Target, a GrlR family regulatory protein from Bradyrhizobium: MKNGLYSIHIHMLDGVKGRDSGVLILRDGVLLGGGPYFWSRGSYKCGNGTWKGELATNQHTRFADSFVRPLFGGEEATCGFSGTYRDDEAEVFGTVLVAGHRSLSFRATLKWLAEI

Starting minibinder, 86 residues: SLRAELRGNLLENIRRTADDLRRDIRENSEDEEEERAAKTFDVFFFYRFGGRLHFVFVTYHFRSDGSVTADVEDEDGETVTLDLNN

Modelled complex:
């Protein structure tokens, strides 16, 4: 999986409507990124078209209004993921542990955007 | 032990994710043949036990006969297989 700046589009699978998007930097096993409200940092390993990793994520911007629902209760959340990659694209499944005891499932797609 | 920890919230989360995946398979399959095809999903779960953060790696097996199992491996390599059939 090549180093670069990637877009990410996230779809929550838990029956609650939830989509999000952001950008990630992937470089030599290090993951950094975020979106409008959350940052993420973590690590990954890849080989033979598959990859997996883990990340921590938390809020960098408080929700200003009541229509934006907090997902993690304002605490840092831990996420594990695995998936496949091919060419400029990748796909993952993952879970995020919220409130210390509930996992929310998601899928996401990544697309390579630029060299870093 | 993994058997002692594989209950409560962790077990519920593993079961709930199987339901999410089953729904995702149904919604994203183009026909009955694709929906019935055997599928495997590898999923990380973090959980808290004894005030510490632990993880398991779960491999779901959705088989063509409709059966579902999950192989759960903890960070020490201990494994348990769950029968997730309805």
């Amino acid at each position: 999986m090549k180093n670069g700046l990637y877009s990410i589009h996230i779809h929550m699978l838990d029956g609650v409507k939830g989509r999000d998007s952001g950008v990630l930097i992937l470089r030599d096993g290090v993951l950094l990124g975020g979106g409008p409200y959350f940052w993420s940092r973590g690590s990954y390993k890849c080989g033979n078209g598959t990859w997996k990793g883990e990340l921590a994520t938390n809020q960098h911007t408080r929700f200003a209004d009541s229509f934006v629902r907090p997902l993690f209760g304002g605490e840092e959340a831990t996420c594990g993921f695995s998936g496949t990659y091919r060419d400029d694209e990748a796909e993952v499944f993952g879970t995020v542990l919220v409130a210390g005891h509930r996992s929310l499932s998601f899928r996401a797609t990544l697309k390579w955007l630029a060299e870093i | 032990s993994l058997r002692a920890e594989l209950r409560g919230n962790l077990l519920e989360n593993i079961r709930r994710t199987a339901d999410d995946l089953r729904r995702d398979i149904r919604e994203n399959s183009e026909d009955e043949e694709e929906e019935r095809a055997a599928k495997t999903f590898d999923v990380f779960f973090f959980y808290r036990f004894g005030g510490r953060l632990h993880f398991v790696f779960v491999t779901y097996h959705f088989r063509s006969d409709g059966s579902v199992t999950a192989d759960v491996e903890d960070e020490d390599g201990e494994t348990v297989t769950l029968d997730l059939n309805n």

The site is mostly a face of target strands. Small residues such as G53, G80 and T95 sit alongside hydrophobic F93 and L97 and charged K52, E54, R102 and R107, with a loop contributing L13. The binder's first helix runs along target H101 to R107, while its first strand lays F41, F44, F45 and F46 against the sheet. All complexes here are modelled, and the binding outcomes are predictions drawn from them, not measurements. Each mutant is compared with the template, meaning the best design so far.

## Mutant 1

With N9->Q + D20->E + F46->M on the binder, predicted affinity falls relative to the template. In the template, N9 rests on target H101, D20 touches target L13 and hydrogen bonds to S105, and F46 covers target E54, T78, C79, G80 and L97. The mutant has no reliable modelled placement. Losing that broad ring contact is a plausible cause, but the three mutations cannot be separated.

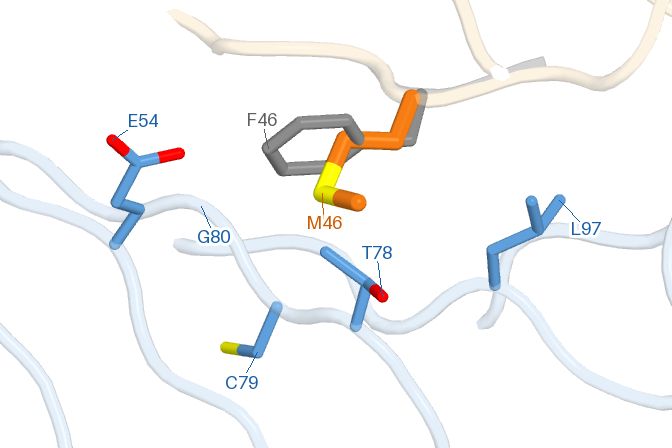
F46->M overlaid on the template pose near target E54, T78 and L97, with the old side chain gray, the new one orange and target residues blue. Dashes in these pictures mark polar contacts in a single prediction; a bond that most other predictions lack is treated as absent in the text.

## Mutant 2

For binding to the target, Y47->F is predicted to be inconsequential. This first-strand ring only grazes target L97 with or without its hydroxyl, so the hydroxyl seems to contribute little.

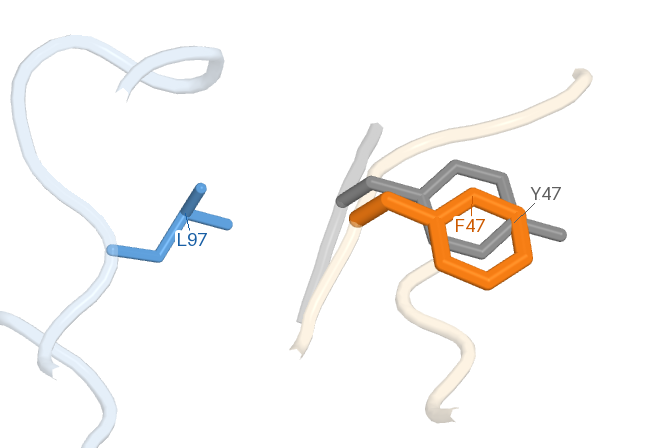
Y47->F beside target L97.

## Mutant 3

The expected effect of N9->G + F45->Y + R48->V on affinity is detrimental. Binder N9 gives up the side chain that meets target H101, F45 gains a hydroxyl where it lies against target T95 and S103, and R48, which only brushes target G100, becomes shorter and uncharged. Glycine may also loosen the helix, but the mutant's pose is too uncertain to assign blame.

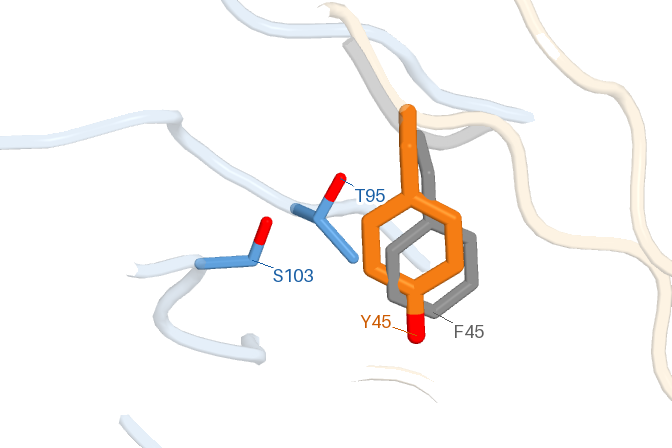
F45->Y overlaid on the template pose, with target T95 and S103.

## Mutant 4

With L53->Y, predicted affinity about matches the template. On the binder's second strand, leucine skims target T78 and L97, whereas tyrosine settles against L97. The fuller contact brings no evident advantage, and leucine stays.

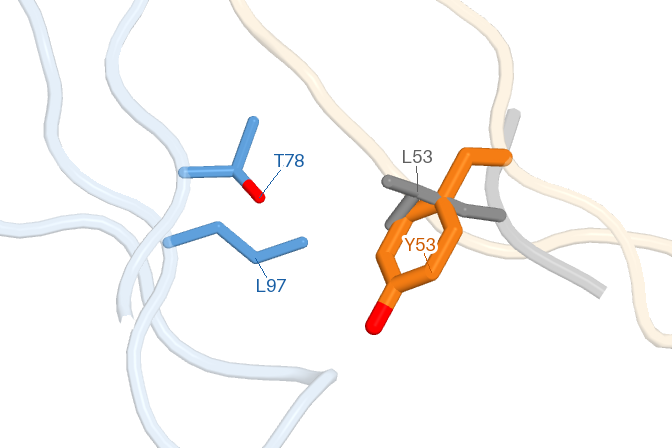
L53->Y near target T78 and L97.

## Mutant 5

For binding, F45->Y alone is predicted to be harmful. Phenylalanine sits against target T95 and S103, and with tyrosine the complex can no longer be modelled with confidence. The likely reading is that this spot has no room or hydrogen-bond partner for a hydroxyl. That could also be enough to account for mutant 3.

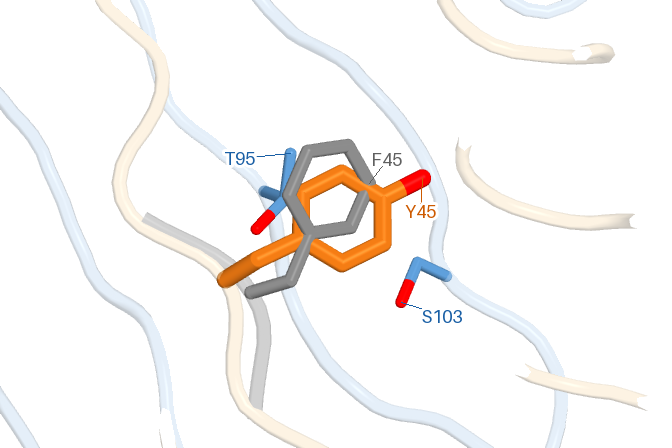
F45->Y with target T95 and S103.

## Mutant 6

From D42->S + R48->L + L53->N, no real effect on affinity is expected. Binder position 42 hydrogen bonds to target S82 through its backbone, which serine preserves. L48 leans on target G100, and N53 retains only a faint touch on target T78. Elsewhere, binder V43 picks up target G94 and T95 while binder T17 loses its bond to target S105. None of the three is kept.

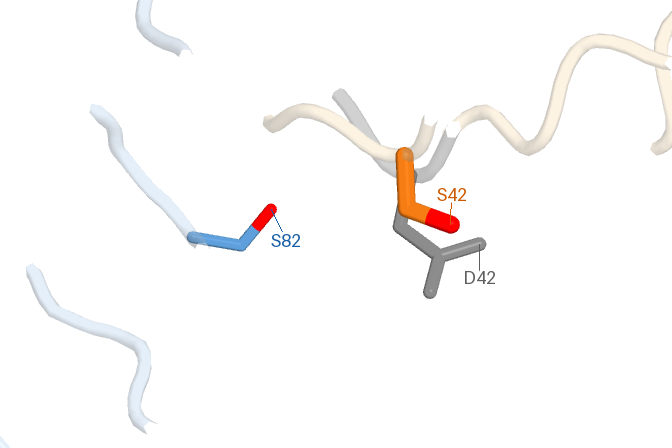
D42->S beside target S82.

## Mutant 7

Putting R16->M + D24->L + F41->H on the binder lowers predicted affinity. Replacing R16 removes a positive charge near target R102, but leucine cannot make D24's salt bridge to target R107, and histidine is a more polar partner than F41 for target F93. Either loss might outweigh the charge relief, though there is no dependable pose to check.

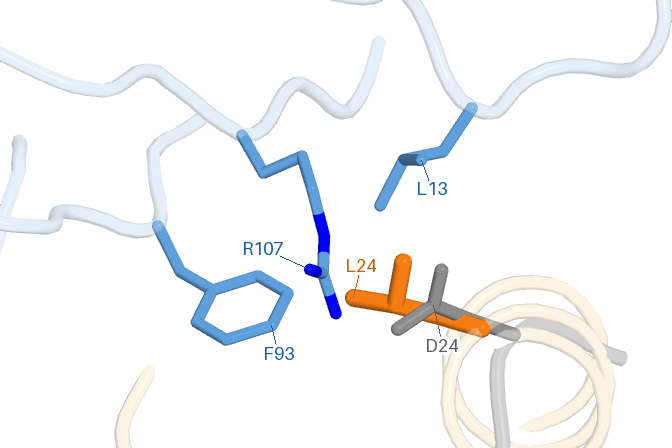
D24->L overlaid on the template pose, with target L13, F93 and R107.

## Mutant 8

For target binding, N13->G + D24->V + F44->Y is computed to be harmful. In the template, N13 hydrogen bonds to the target backbone at H101 and S103, D24 pairs with target R107, and F44 lies over target G53 and G80. The mutant strips two polar anchors from the helix and adds a hydroxyl to that ring. Its placement is unresolved, and any of these could be responsible.

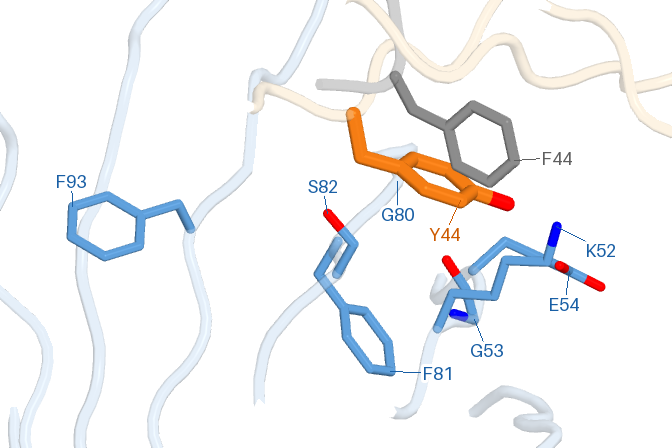
F44->Y among target K52, G53, E54, G80 and F81.

## Mutant 9

The predicted effect of N28->D + F45->L + L53->E on affinity is detrimental, and no convincing complex emerges. Binder N28 scarcely reaches target R107, and L53 is similarly peripheral. Suspicion therefore falls on removing the F45 ring from target T95 and S103, although the two new negative charges cannot be ruled out.

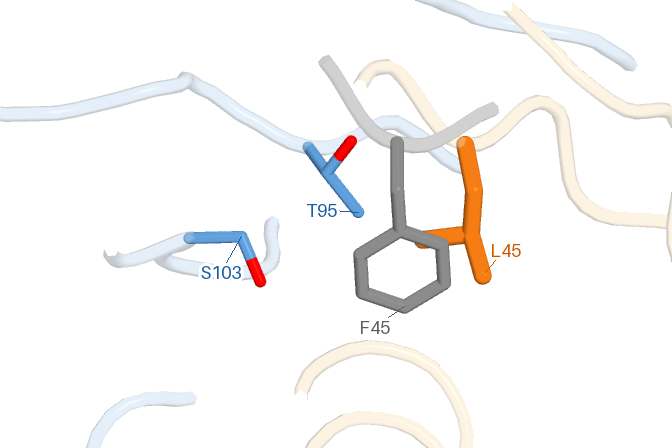
F45->L with target T95 and S103.

## Mutant 10

With F55->R, predicted affinity rises sharply over the template. The phenylalanine on the binder's second strand has no consistent contact with the target. Arginine, long and positively charged, reaches target E54 and forms a salt bridge, apparently turning an idle position into an anchor. This mutant becomes the template.

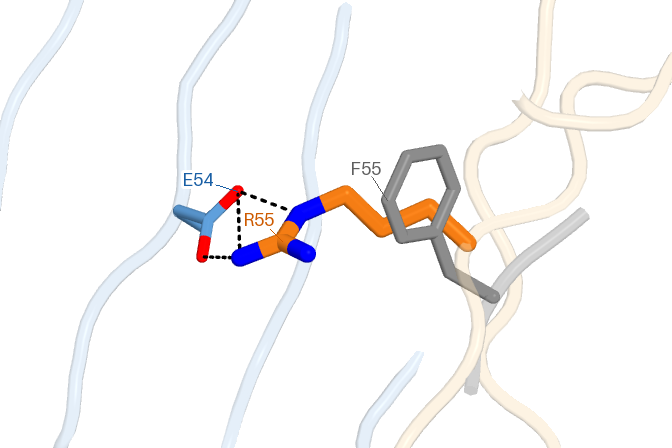
F55->R beside target E54.

## Mutant 11

For binding, T17->N is predicted to make little difference. In the current template this helix threonine lightly touches target T95 and S105, and asparagine makes a hydrogen bond to S105. Binder D20 and F44 also gain contact with target S105 and E54, respectively. The new bond may only repay the cost of displacing water, and T17 stays.

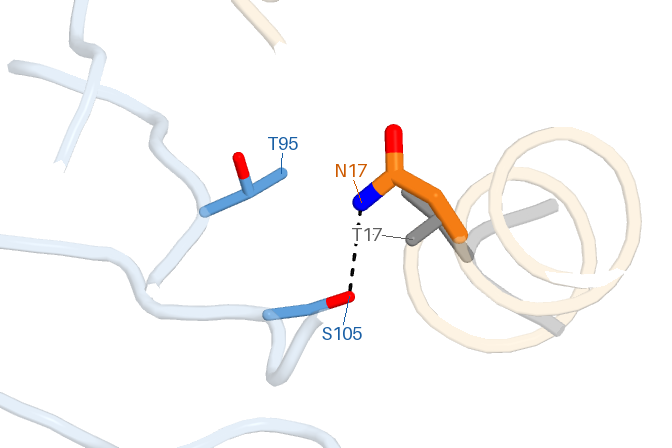
T17->N near target T95 and S105.

## Mutant 12

The expected effect of D24->Y on affinity is strongly beneficial. Aspartate on the binder helix touches target L13 and forms a salt bridge with R107. Tyrosine instead lies against target F93 and R107 and hydrogen bonds to the arginine. Binder D20 also closes on target S105, and binder V43 on target G94. The ring probably wins by burying more surface while keeping a polar link. Y24 joins R55 in the template.

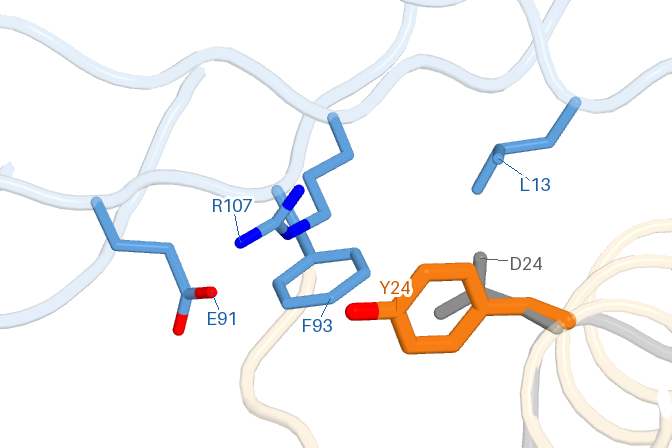
D24->Y among target L13, E91, F93 and R107.

## Mutant 13

With V43->M, computed affinity is roughly level with the template. Valine on the first strand contacts target G94, and methionine extends to F93 as well. Ordering a flexible side chain may offset the added contact, and the mutation is not carried forward.

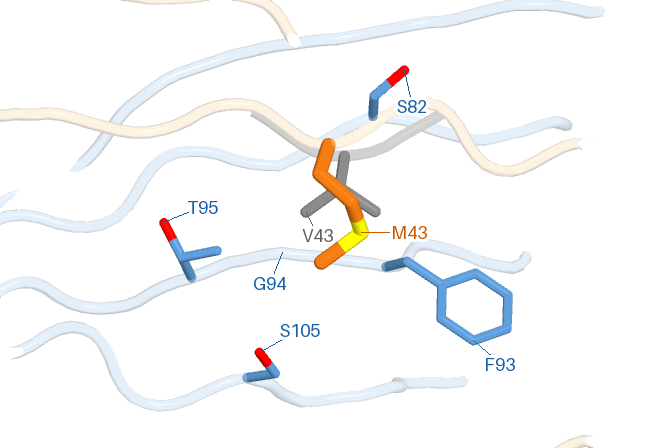
V43->M near target F93, G94 and T95.

## Mutant 14

For binding to the target, Y24->V is predicted to be harmful. Valine reaches only target L13, abandoning F93 and R107. Binder D20 also loses its hold on target S105, and binder F44 its contact with target G53. This suggests that hydrophobicity alone is not enough at position 24, and that tyrosine's reach and hydrogen bonding matter.

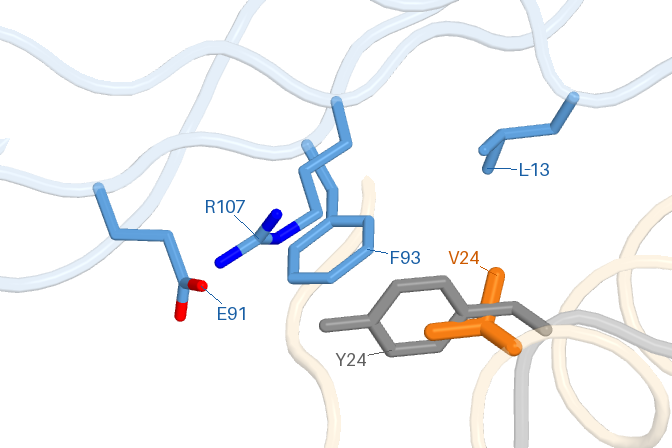
Y24->V among target L13, E91, F93 and R107.

## Mutant 15

The modelled effect of N13->Y + Y47->G + R48->M on affinity is severely detrimental, leaving no trustworthy pose. Binder N13 fits against target R102 and S103 and hydrogen bonds to H101 and S103, an arrangement a bulky ring is unlikely to reproduce. Binder Y47 and R48 hardly meet target L97, but glycine could weaken their strand, so the damage may be shared.

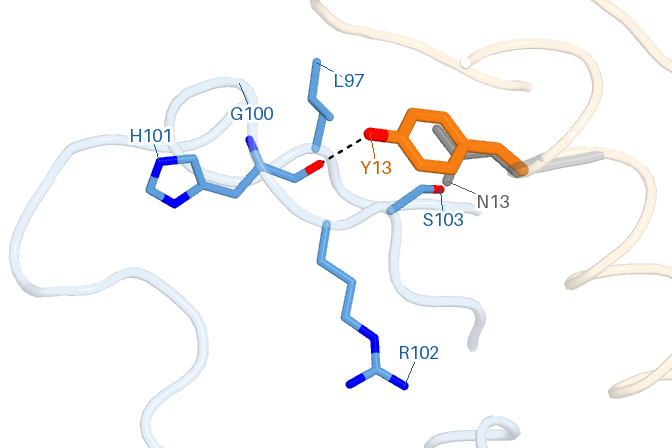
N13->Y near target H101, R102 and S103.

## Mutant 16

With N9->H, predicted affinity stays close to the template's. Both side chains rest against target H101, so this helix position seems to accept either an amide or a small polar ring. N9 is retained.

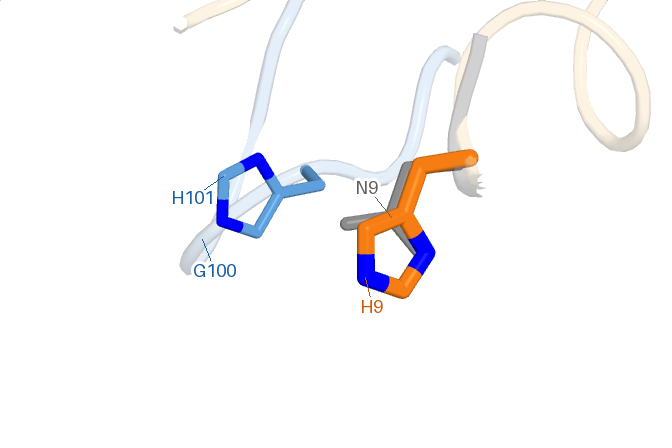
N9->H beside target G100 and H101.

## Mutant 17

For binding, V68->I is expected to be inconsequential. The position is on the binder's third strand, where neither residue makes lasting contact with the target. The template is unchanged.

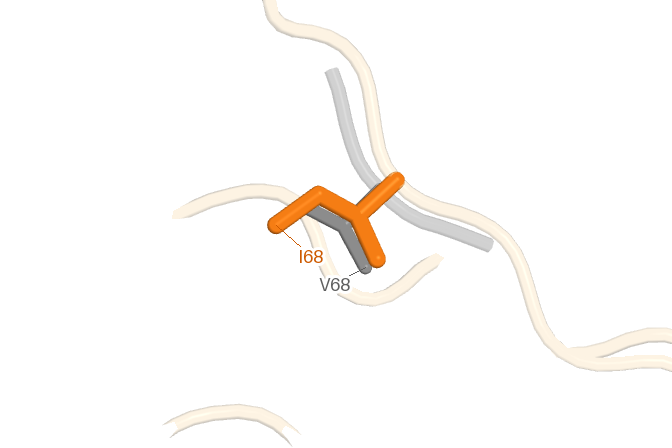
V68->I, with no target residue close enough to show.

## Mutant 18

The predicted effect of N13->S on affinity is detrimental. Asparagine's hydrogen bonds to target H101 and S103 and its contact with R102 give way to a glancing touch on S103. Binder R16 gains a bond to the target S103 backbone, but binder T17 loses its bond to target S105 and D20 sits less closely there. Serine is polar but seems too short, and the result fits the declines in the mutants carrying glycine or tyrosine here.

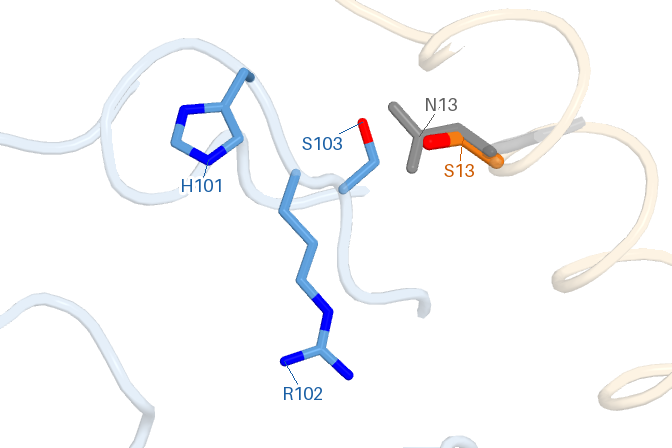
N13->S with target H101, R102 and S103.

## Mutant 19

With V43->I + F44->I + F57->D, predicted affinity increases relative to the template. On the second strand, F57 merely leans on target K52, while D57 forms a salt bridge with it. Binder position 43 shifts from target G94 to F93. I44 keeps the contact with target G80 and the backbone bond to T95, trading G53, E54 and F81 for K52.

The gain comes even though binder D42 loses its backbone bond to target S82 and binder R55 now lies near the like-charged target K52. The new salt bridge is an attractive explanation, but no mutant isolates it. All three mutations are kept.

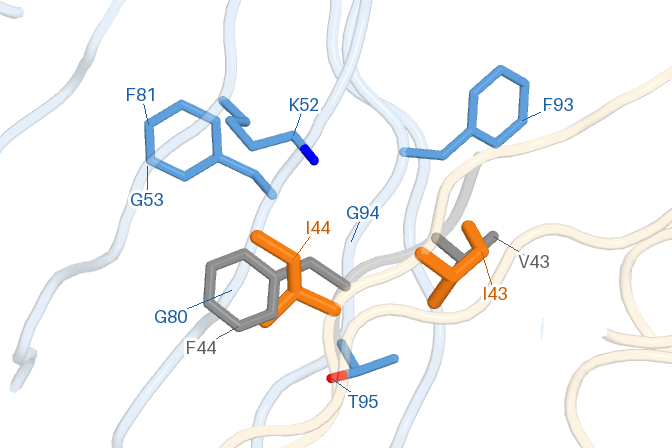
F44->I and V43->I near target K52, G80, F93, G94 and T95.

## The best design and what the target wants

The best design is mutant 19, which carries D24->Y + V43->I + F44->I + F55->R + F57->D and is predicted to bind far better than the start.

Final sequence: SLRAELRGNLLENIRRTADDLRRYIRENSEDEEEERAAKTFDIIFFYRFGGRLHRVDVTYHFRSDGSVTADVEDEDGETVTLDLNN

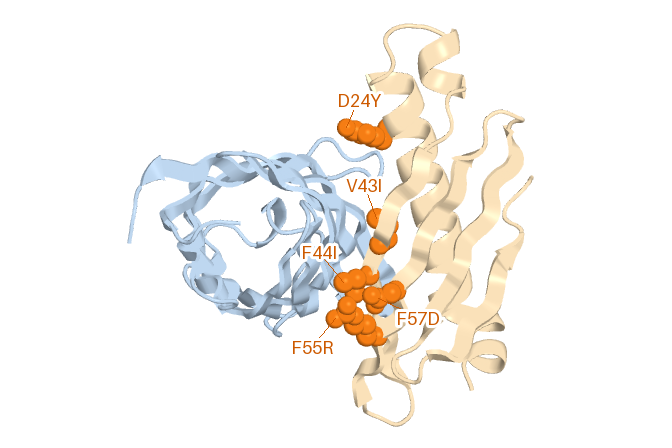
The whole final complex, with the target pale blue, the binder pale orange and side chains that differ from the start as orange spheres.

On the binder helix, the predictions favor asparagine at 13, whose amide reaches the target backbone at H101 and S103, and tyrosine at 24, which combines ring contact on target F93 and R107 with a hydrogen bond. Between them, binder T17 and D20 bond to target S105.

On the first strand, they favor a hydrophobic run: phenylalanine at 45 against target T95 and S103, flanked in the best design by I43, I44 and F46, whose individual contributions are less certain. On the second strand, they favor charges opposite to the target's, clearly for arginine at 55 facing target E54 and more tentatively for aspartate at 57 facing target K52.

The changes to avoid are a shorter side chain at binder position 13, a small aliphatic one at 24 and a hydroxyl on the ring at 45. The single swaps tried at binder positions 9, 17, 43, 47, 53 and 68 leave predicted affinity about where it is, even when they add a contact.